Side-chain recognition between a helical minibinder and a DUF3224 protein

The target was a DUF3224 domain-containing protein from Pseudomonadota, possibly one domain of the full protein: MLEFKLVTRPVDVKVTEVANVEGQTVMSGKMFGVAFFKDGRIAVKDFVNSSDLLKGSGPMFGYSTYTFDDGSSITARYAGAIKDGKAKGEYTILSGTGTYANATGTGGFESVQSGFKGAFLYDGRFIIKTP

The starting design was an 83-residue minibinder: MSEEFWQQVIAILEELMEEYQAEVRRLRALFARDDDGEPAEKEIDEALAAFMDELEPRALERLNELKRQMSEEEYEDFLDEVR

Predicted starting complex, target first:
Amino acid sequence: MLEFKLVTRPVDVKVTEVANVEGQTVMSGKMFGVAFFKDGRIAVKDFVNSSDLLKGSGPMFGYSTYTFDDGSSITARYAGAIKDGKAKGEYTILSGTGTYANATGTGGFESVQSGFKGAFLYDGRFIIKTP
Amino acid sequence: MSEEFWQQVIAILEELMEEYQAEVRRLRALFARDDDGEPAEKEIDEALAAFMDELEPRALERLNELKRQMSEEEYEDFLDEVR
């Protein structure tokens, strides 16, 4: 199991309001993050997010690639929800490179309280199987 | 872990974002001029992926430099900070 703290920022996000459904928005975009792992490694997270929010709450999904110092990477799909600005989701590992070649597994993340305006903070985890 | 450490991490992330955004603007302008006004989104996406392959190692170097300023105990405390 890999455990980490993650901070993210939106990079290029488009919000589209749904005509005739008050308060409904569809959002998609690119985001970046930095993950600090309990084992001492750091990864950059490059991801795209999609969400379908009624008054700021609703389902979301996306695709994340975590790239470590040695160039190894994990790519995962996530799905979950946002409620009142707090996100929670589950990962399914799709692929990996280097150390994580042919990796499979699962994971998750949840928002944690942050004192930093404009930054999102999460606790995250991966349960990885390598051949 | 100190607020100063998080501030420095966020600053590095913001610089990464600014470089990415500038490259997006550059590529969109470049392909718009080379084409009937329709950007080649696949080519732009491929160029951005290659750009990220160059950018991420530099960001990781800076982040590891920050991390090396912490003891193992400080790093463990940082990871255990309450929500």

The site lay mostly on the target's strands. The binder's first helix ran across target Val7, Arg9, Val11, Phe32 and Val34 and reached Phe116 in a loop. Its second helix covered Ile42, Val44 and Asp69, and its third lay against Phe36. All structures and outcomes described here were computed, and none was tested in the laboratory. Each variant was compared with the template, the best design up to that point.

The first variant combined Y20E and L60I. Binder Tyr20, in the first helix, had rested on target Val11, Lys30 and Phe32, and Leu60, in the second, on Ile42, Ala43 and Val44. The variant ranked lower. Glu20 formed a salt bridge with Lys30 but left Val11, while Ile60 traded Ala43 for Phe68 and Asp69. An exposed ion pair may have been poor compensation for an aromatic ring, although either edit could have been responsible.

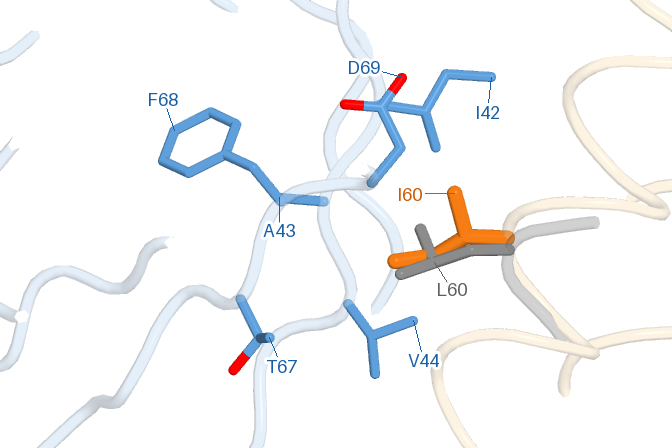
L60I is shown with target Ile42, Val44, Phe68 and Asp69, with the old side chain in gray, the new one in orange and target residues in blue. Dashes in these pictures mark polar contacts in a single prediction; some don't hold up in repeat predictions, and the text doesn't count them.

L13M was then paired with L60V. Binder Leu13 sat in the middle of the first helix, against target Val7, Thr8, Arg9, Phe32 and Gly33, and Leu60 covered Ile42 through Val44. The predicted effect was negative. Met13 kept the leucine's partners and added Val34, but Val60 touched only Asp69. The shorter valine probably could not reach the hydrophobic patch.

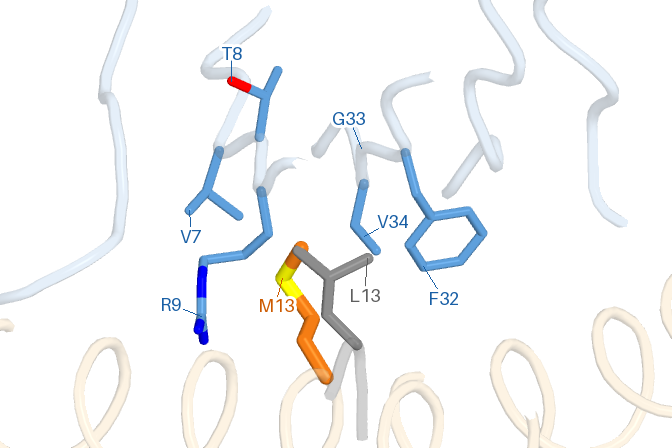
L13M is shown with target Val7, Arg9, Phe32 and Val34.

L63A trimmed a second-helix leucine that lay on target Val34 and Ile42. The ranking was essentially unchanged, and the template was kept. Ala63 still met Ile42 and touched Phe36 in place of Val34, suggesting that the leucine's bulk contributed little.

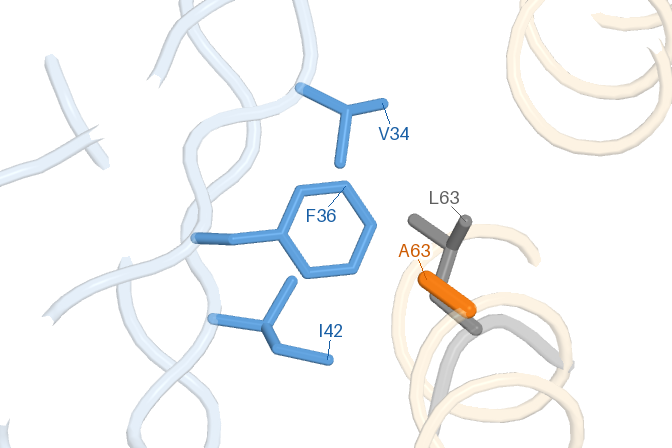
L63A is shown with target Val34, Phe36 and Ile42.

L13P and Q21E both altered the first helix, where Leu13 lay between target Val7 and Phe32 and Gln21 hydrogen-bonded to the backbone of Val11. This variant ranked far lower, and its position on the target could not be modelled reliably. Proline lacks the amide hydrogen that a helix needs and was the likelier cause, though the glutamate was not tested alone.

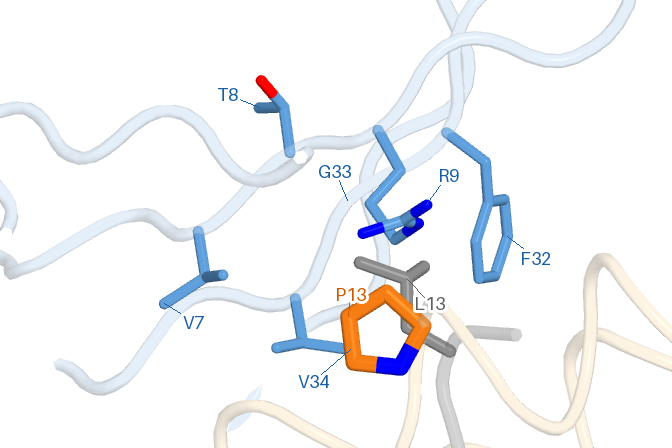
L13P is shown with target Val7, Arg9, Phe32 and Gly33.

In the second helix, L63T was combined with K67H. Leu63 had touched target Val34 and Ile42, and Lys67 had lain along Gly40 and Ile42. The modelled interaction became much weaker. Both new residues kept those partners and Thr63 added Phe36, but binder Val9, Leu13 and Leu16 each lost some contact. Threonine, polar and branched near the backbone, may have disturbed the seating of the helices.

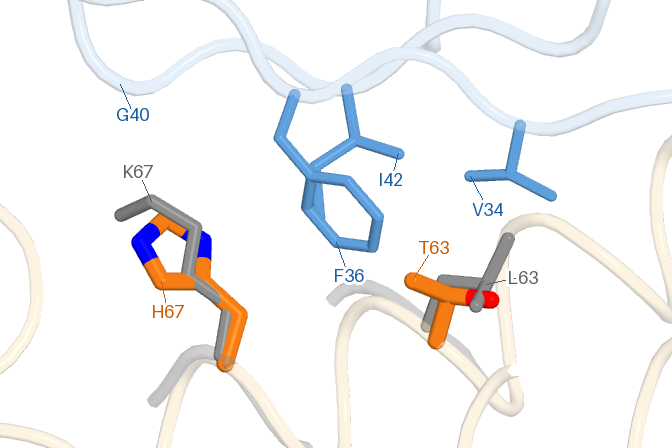
L63T and K67H are shown with target Val34, Phe36, Gly40 and Ile42.

K67H was next made alone, again replacing the lysine beside target Gly40 and Ile42. It gave a poorer predicted binder, though by less than the pair had, which implied that Thr63 had carried its own cost. His67 retained both contacts and gained a hydrogen bond to the Gly40 backbone, while binder Val9 lost Val34. The local contacts did not explain the decline.

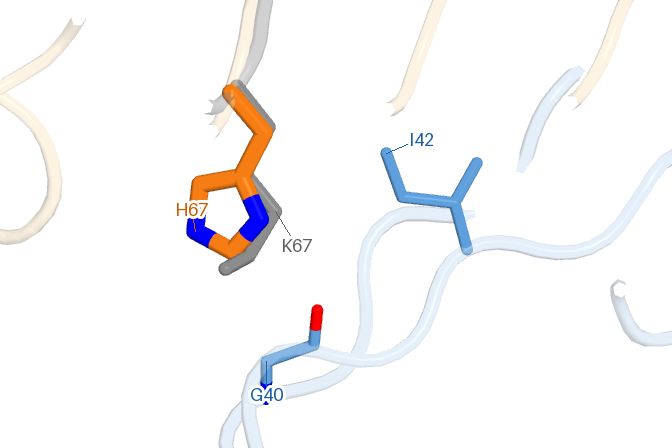
K67H is shown with target Gly40 and Ile42.

N64Y and K67V changed neighbouring turns of the second helix. Asn64 had hydrogen-bonded to target Asp69, and Lys67 had rested on Gly40 and Ile42. The variant ranked higher and became the template. Tyr64 lay against Ile42 and Asp69 and hydrogen-bonded to the Ile42 backbone, whereas Val67 only grazed Phe36 and Ile42. Tyrosine's combination of a broad ring and a polar tip plausibly suited this strand, but the pair did not separate its contribution from that of the valine.

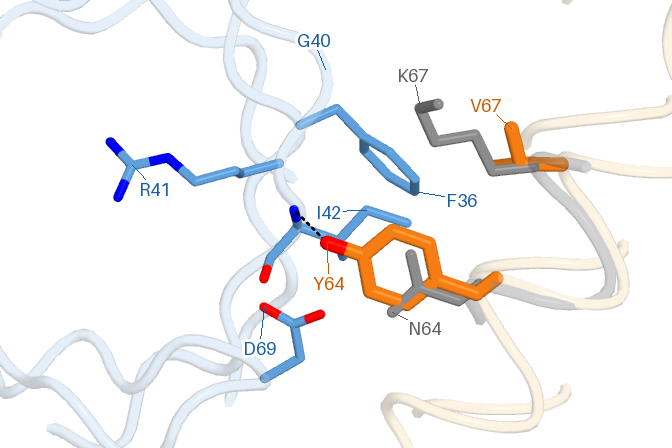
N64Y and K67V are shown with target Phe36, Gly40, Ile42 and Asp69.

V9A shortened a first-helix residue that touched target Val34 and Phe36, and V82L enlarged a tail residue that had no consistent partner. Together they had a negative predicted effect. Ala9 kept only Phe36, while Leu82 reached target Glu3, Phe4, Lys5 and Lys38. New contacts from a loose tail may have been worth less than packing at the centre.

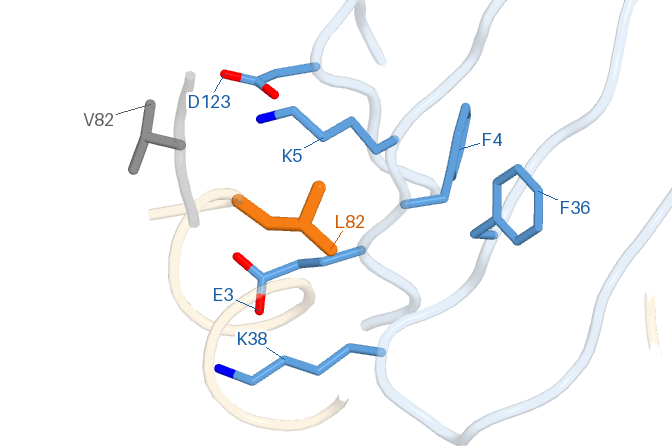
V82L is shown with target Glu3, Phe4, Lys5 and Lys38.

M52A was tried with the reversion Y64N. In the second helix, Met52 had covered target Phe32, and Tyr64 had engaged Ile42 and Asp69. The result was a much poorer predicted binder. Ala52 scarcely reached Phe32, and Asn64 recovered its hydrogen bond to Asp69 but gave up Ile42. Loosening the helix at two separate points probably accounted for the size of the drop.

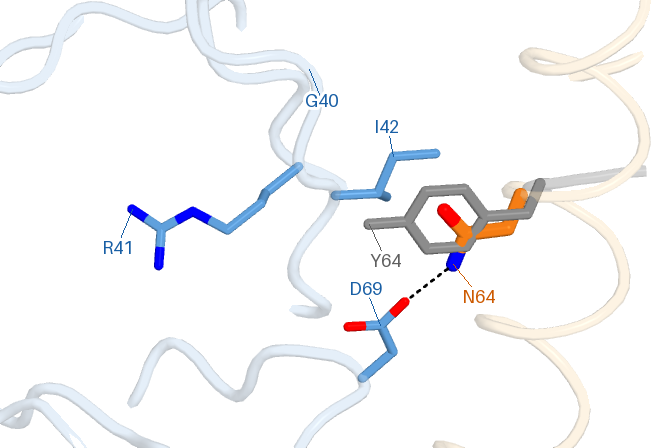
Y64N is shown with target Ile42 and Asp69.

Another variant carried L60R and F78M. Leu60 now spanned target Ile42 through Val44 along with Phe68 and Asp69, and Phe78, in the third helix, leaned on Lys5 and Phe36. The modelled interaction weakened. Arg60 made a salt bridge with Asp69 and a hydrogen bond to the Thr67 backbone but lost Ala43 and Phe68, and Met78 merely brushed Lys5. The polar gains apparently did not repay the lost nonpolar packing.

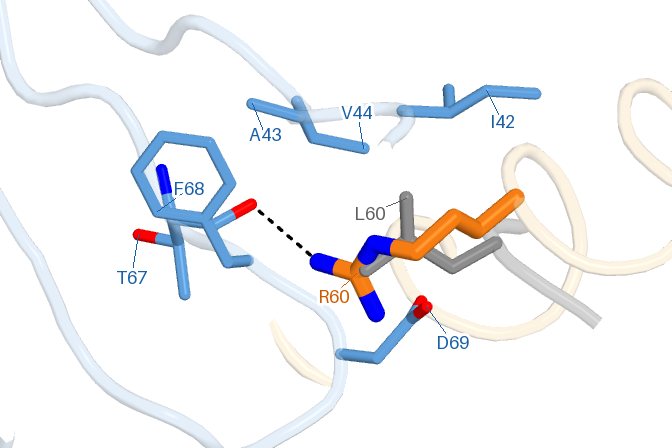
L60R is shown with target Ile42, Val44, Thr67 and Asp69.

F5M and Y64L each replaced an aromatic residue: Phe5, which met target Phe36 from the first helix, and Tyr64, which lay on Ile42 and Asp69. This combination ranked below the template. Met5 found no lasting contact, and Leu64 kept both neighbours without the backbone hydrogen bond. Either loss could have mattered.

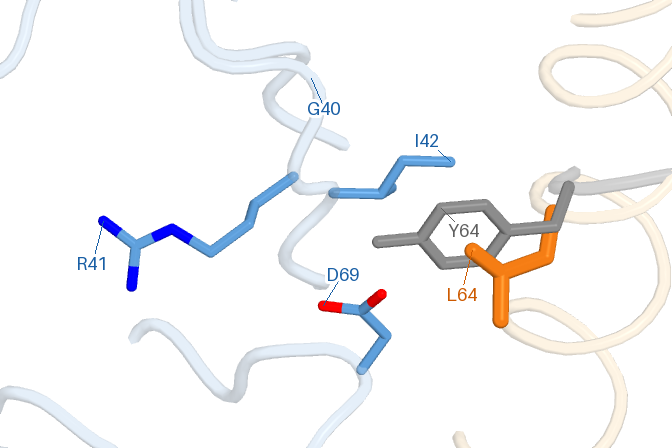
Y64L is shown with target Ile42 and Asp69.

M17I changed a first-helix methionine that lay across target Arg9 and Val11. The predicted effect was positive, and the edit was carried forward in the template. Ile17 kept both partners and added Phe32, and nearby binder Leu13 gained Val34. The compact, branched side chain probably filled the space between Val11 and Phe32 better and with less loss of flexibility.

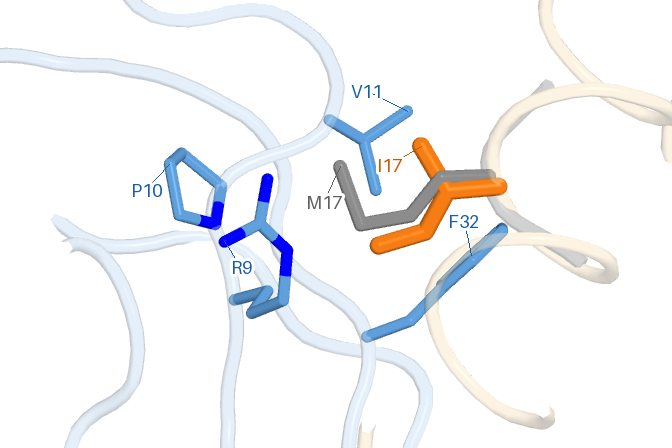
M17I is shown with target Arg9, Val11 and Phe32.

L13W was combined with E56M. Leu13 touched target Val7 through Arg9 and Phe32 through Val34, while Glu56, in the second helix, lay on Val44 near the like charge of Asp46. The variant fell far down the ranking. Trp13 reached Val44 and hydrogen-bonded to the Phe32 backbone but abandoned Val7 and Thr8, and binder Gln7, Val9 and Ile10 also lost contacts. Met56 stayed on Val44. The large indole may have displaced the first helix, outweighing any relief of charge repulsion.

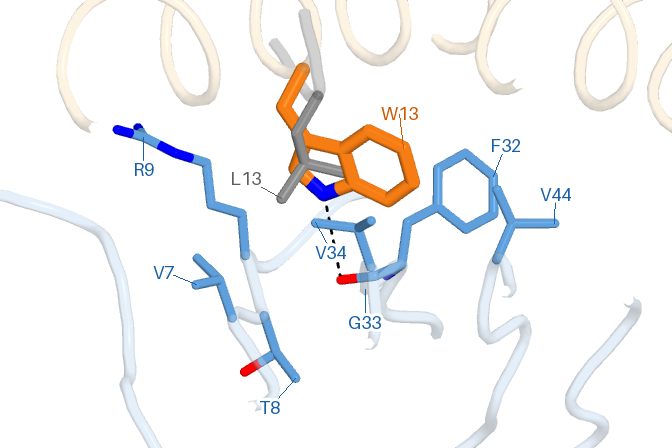
L13W is shown with target Val7, Phe32, Val34 and Val44.

I10V and L16A both shortened first-helix side chains. Ile10 had bridged target Val7, Phe116 and Ala119, and Leu16 had rested on Phe32. Predicted binding was weaker. Val10 retained only Phe116, and Ala16 hardly touched Phe32, so the pair probably left hydrophobic surface less well covered.

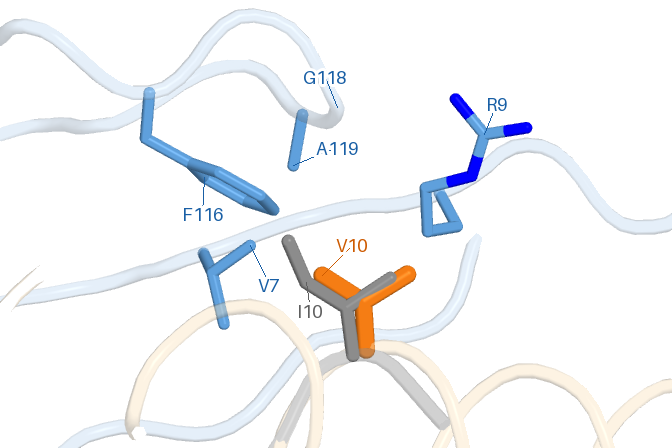
I10V is shown with target Val7, Phe116 and Ala119.

E3L and D80E lay near opposite ends of the binder, where Glu3 touched target Phe116 and Asp80 just reached Lys38. The variant ranked lower. Leu3 remained on Phe116 without finding new partners, Glu80 made no regular contact, and binder Gln7, Val9 and Ile10 each lost some packing. These changes offered no clear cause.

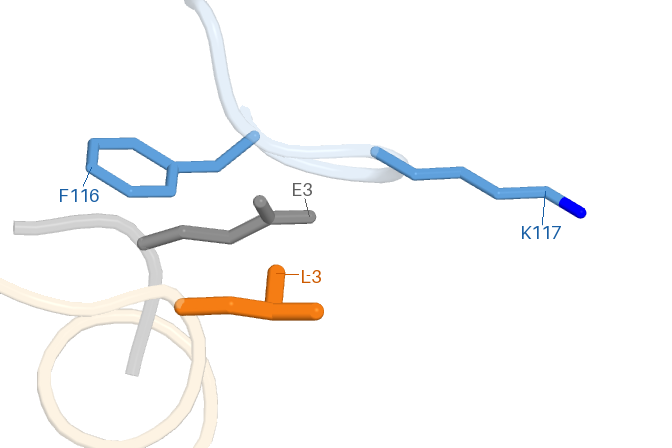
E3L is shown with target Phe116 and Lys117.

I10Q was paired with E81Y. Ile10 sat among target Val7, Phe116 and Ala119, and the tail residue Glu81 made a backbone hydrogen bond to Lys5. The predicted effect was again negative. Gln10 hydrogen-bonded to Arg9 in place of the nonpolar contacts, and Tyr81 lost the bond to Lys5 and only skimmed Phe116. A polar amide was probably ill suited to the hydrophobic surroundings of position 10, although the tail edit may have contributed.

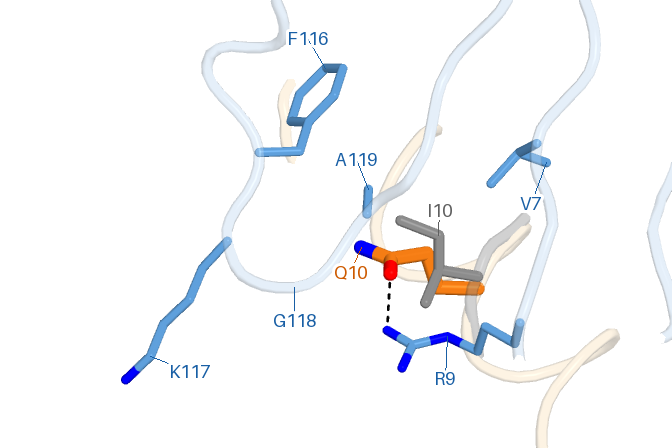
I10Q is shown with target Val7, Arg9, Phe116 and Ala119.

Y64L, made by itself, replaced the tyrosine that touched target Ile42 and Asp69. It was a poorer predicted binder. Leu64 contacted the same residues but could not hydrogen-bond to the Ile42 backbone. This isolated a preference for tyrosine over leucine, probably owed to its hydroxyl, its larger ring surface, or both.

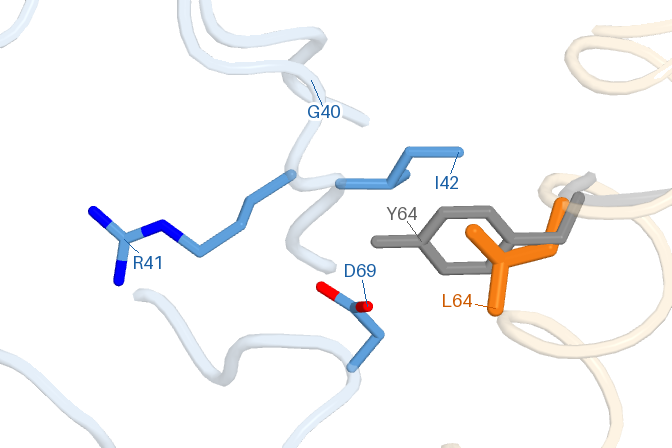
Y64L is shown with target Gly40, Arg41, Ile42 and Asp69.

L63A was revisited on the current template, where Leu63 still lay on target Val34 and Ile42. Once more the modelled interaction was about the same, and the edit was not adopted. Ala63 kept only Ile42. Agreement between the two backgrounds suggested that this position did not need a large side chain.

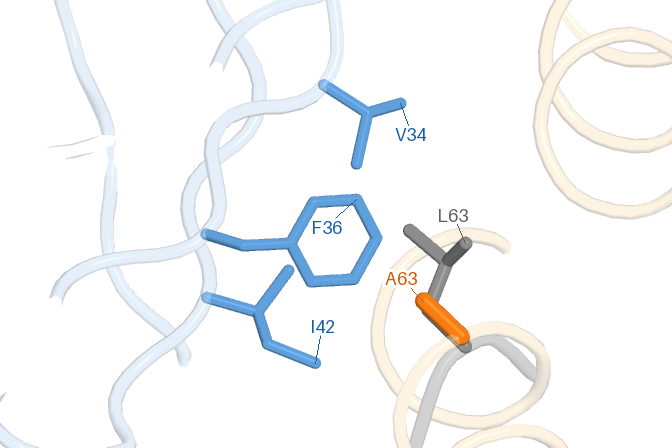
L63A is shown with target Val34, Phe36 and Ile42.

L16G removed the first-helix side chain that rested on target Phe32. The variant ranked lower. Gly16 had no stable contact with the target, and binder Val9 lost Val34. Uncovering Phe32 and placing a flexible glycine within a helix could both have been costly.

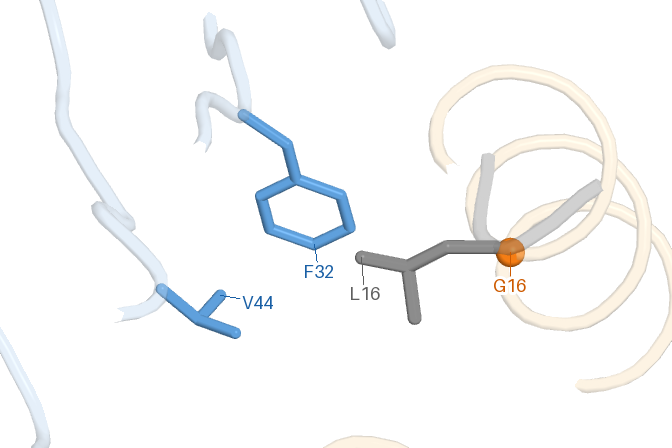
L16G is shown with target Phe32 and Val44.

The best design overall carried M17I, N64Y and K67V. It ranked far above the starting design, and its interface was predicted with confidence. Its sequence was: MSEEFWQQVIAILEELIEEYQAEVRRLRALFARDDDGEPAEKEIDEALAAFMDELEPRALERLYELVRQMSEEEYEDFLDEVR

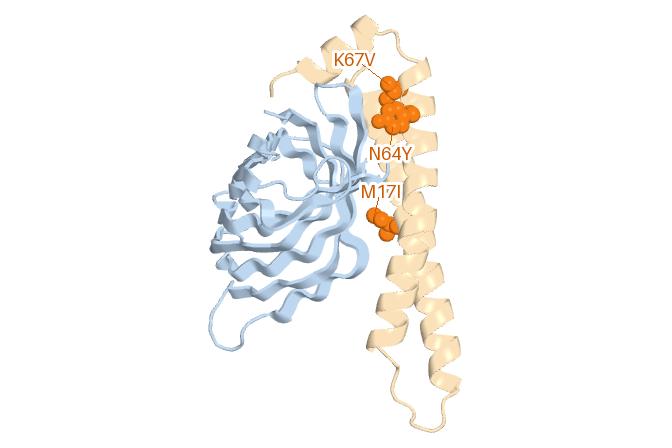
The final complex is shown with the target in pale blue, the binder in pale orange and the side chains that differ from the start as orange spheres.

The predictions favored a continuous nonpolar cover over the target's strands. On the first helix, this meant Ile10 against target Val7 and Phe116, a medium-sized Leu13 in the centre, and Leu16, Ile17 and Tyr20 around Phe32. Binder Phe5, Trp6, Val9 and Phe78 surrounded target Phe36, though Trp6 was never varied. On the second helix, Met52 covered target Phe32, Leu60 covered Ile42 through Val44, and Tyr64 joined packing with a hydrogen bond to the Ile42 backbone. Support was most direct for isoleucine at 17, leucine at 16 and tyrosine at 64, each examined by a single edit. Position 63 accepted leucine or alanine, and Val67 was only ever introduced alongside Tyr64.

The predictions disfavored glycine at binder position 16, histidine at 67 and probably threonine at 63. Paired edits also argued against proline or tryptophan at 13, shorter side chains at 9, 10, 52 and 60, and polar or charged replacements at 10, 20 and 60. Throughout, the modelled target favored well-fitted hydrophobic side chains over new salt bridges or hydrogen bonds gained at the expense of packing.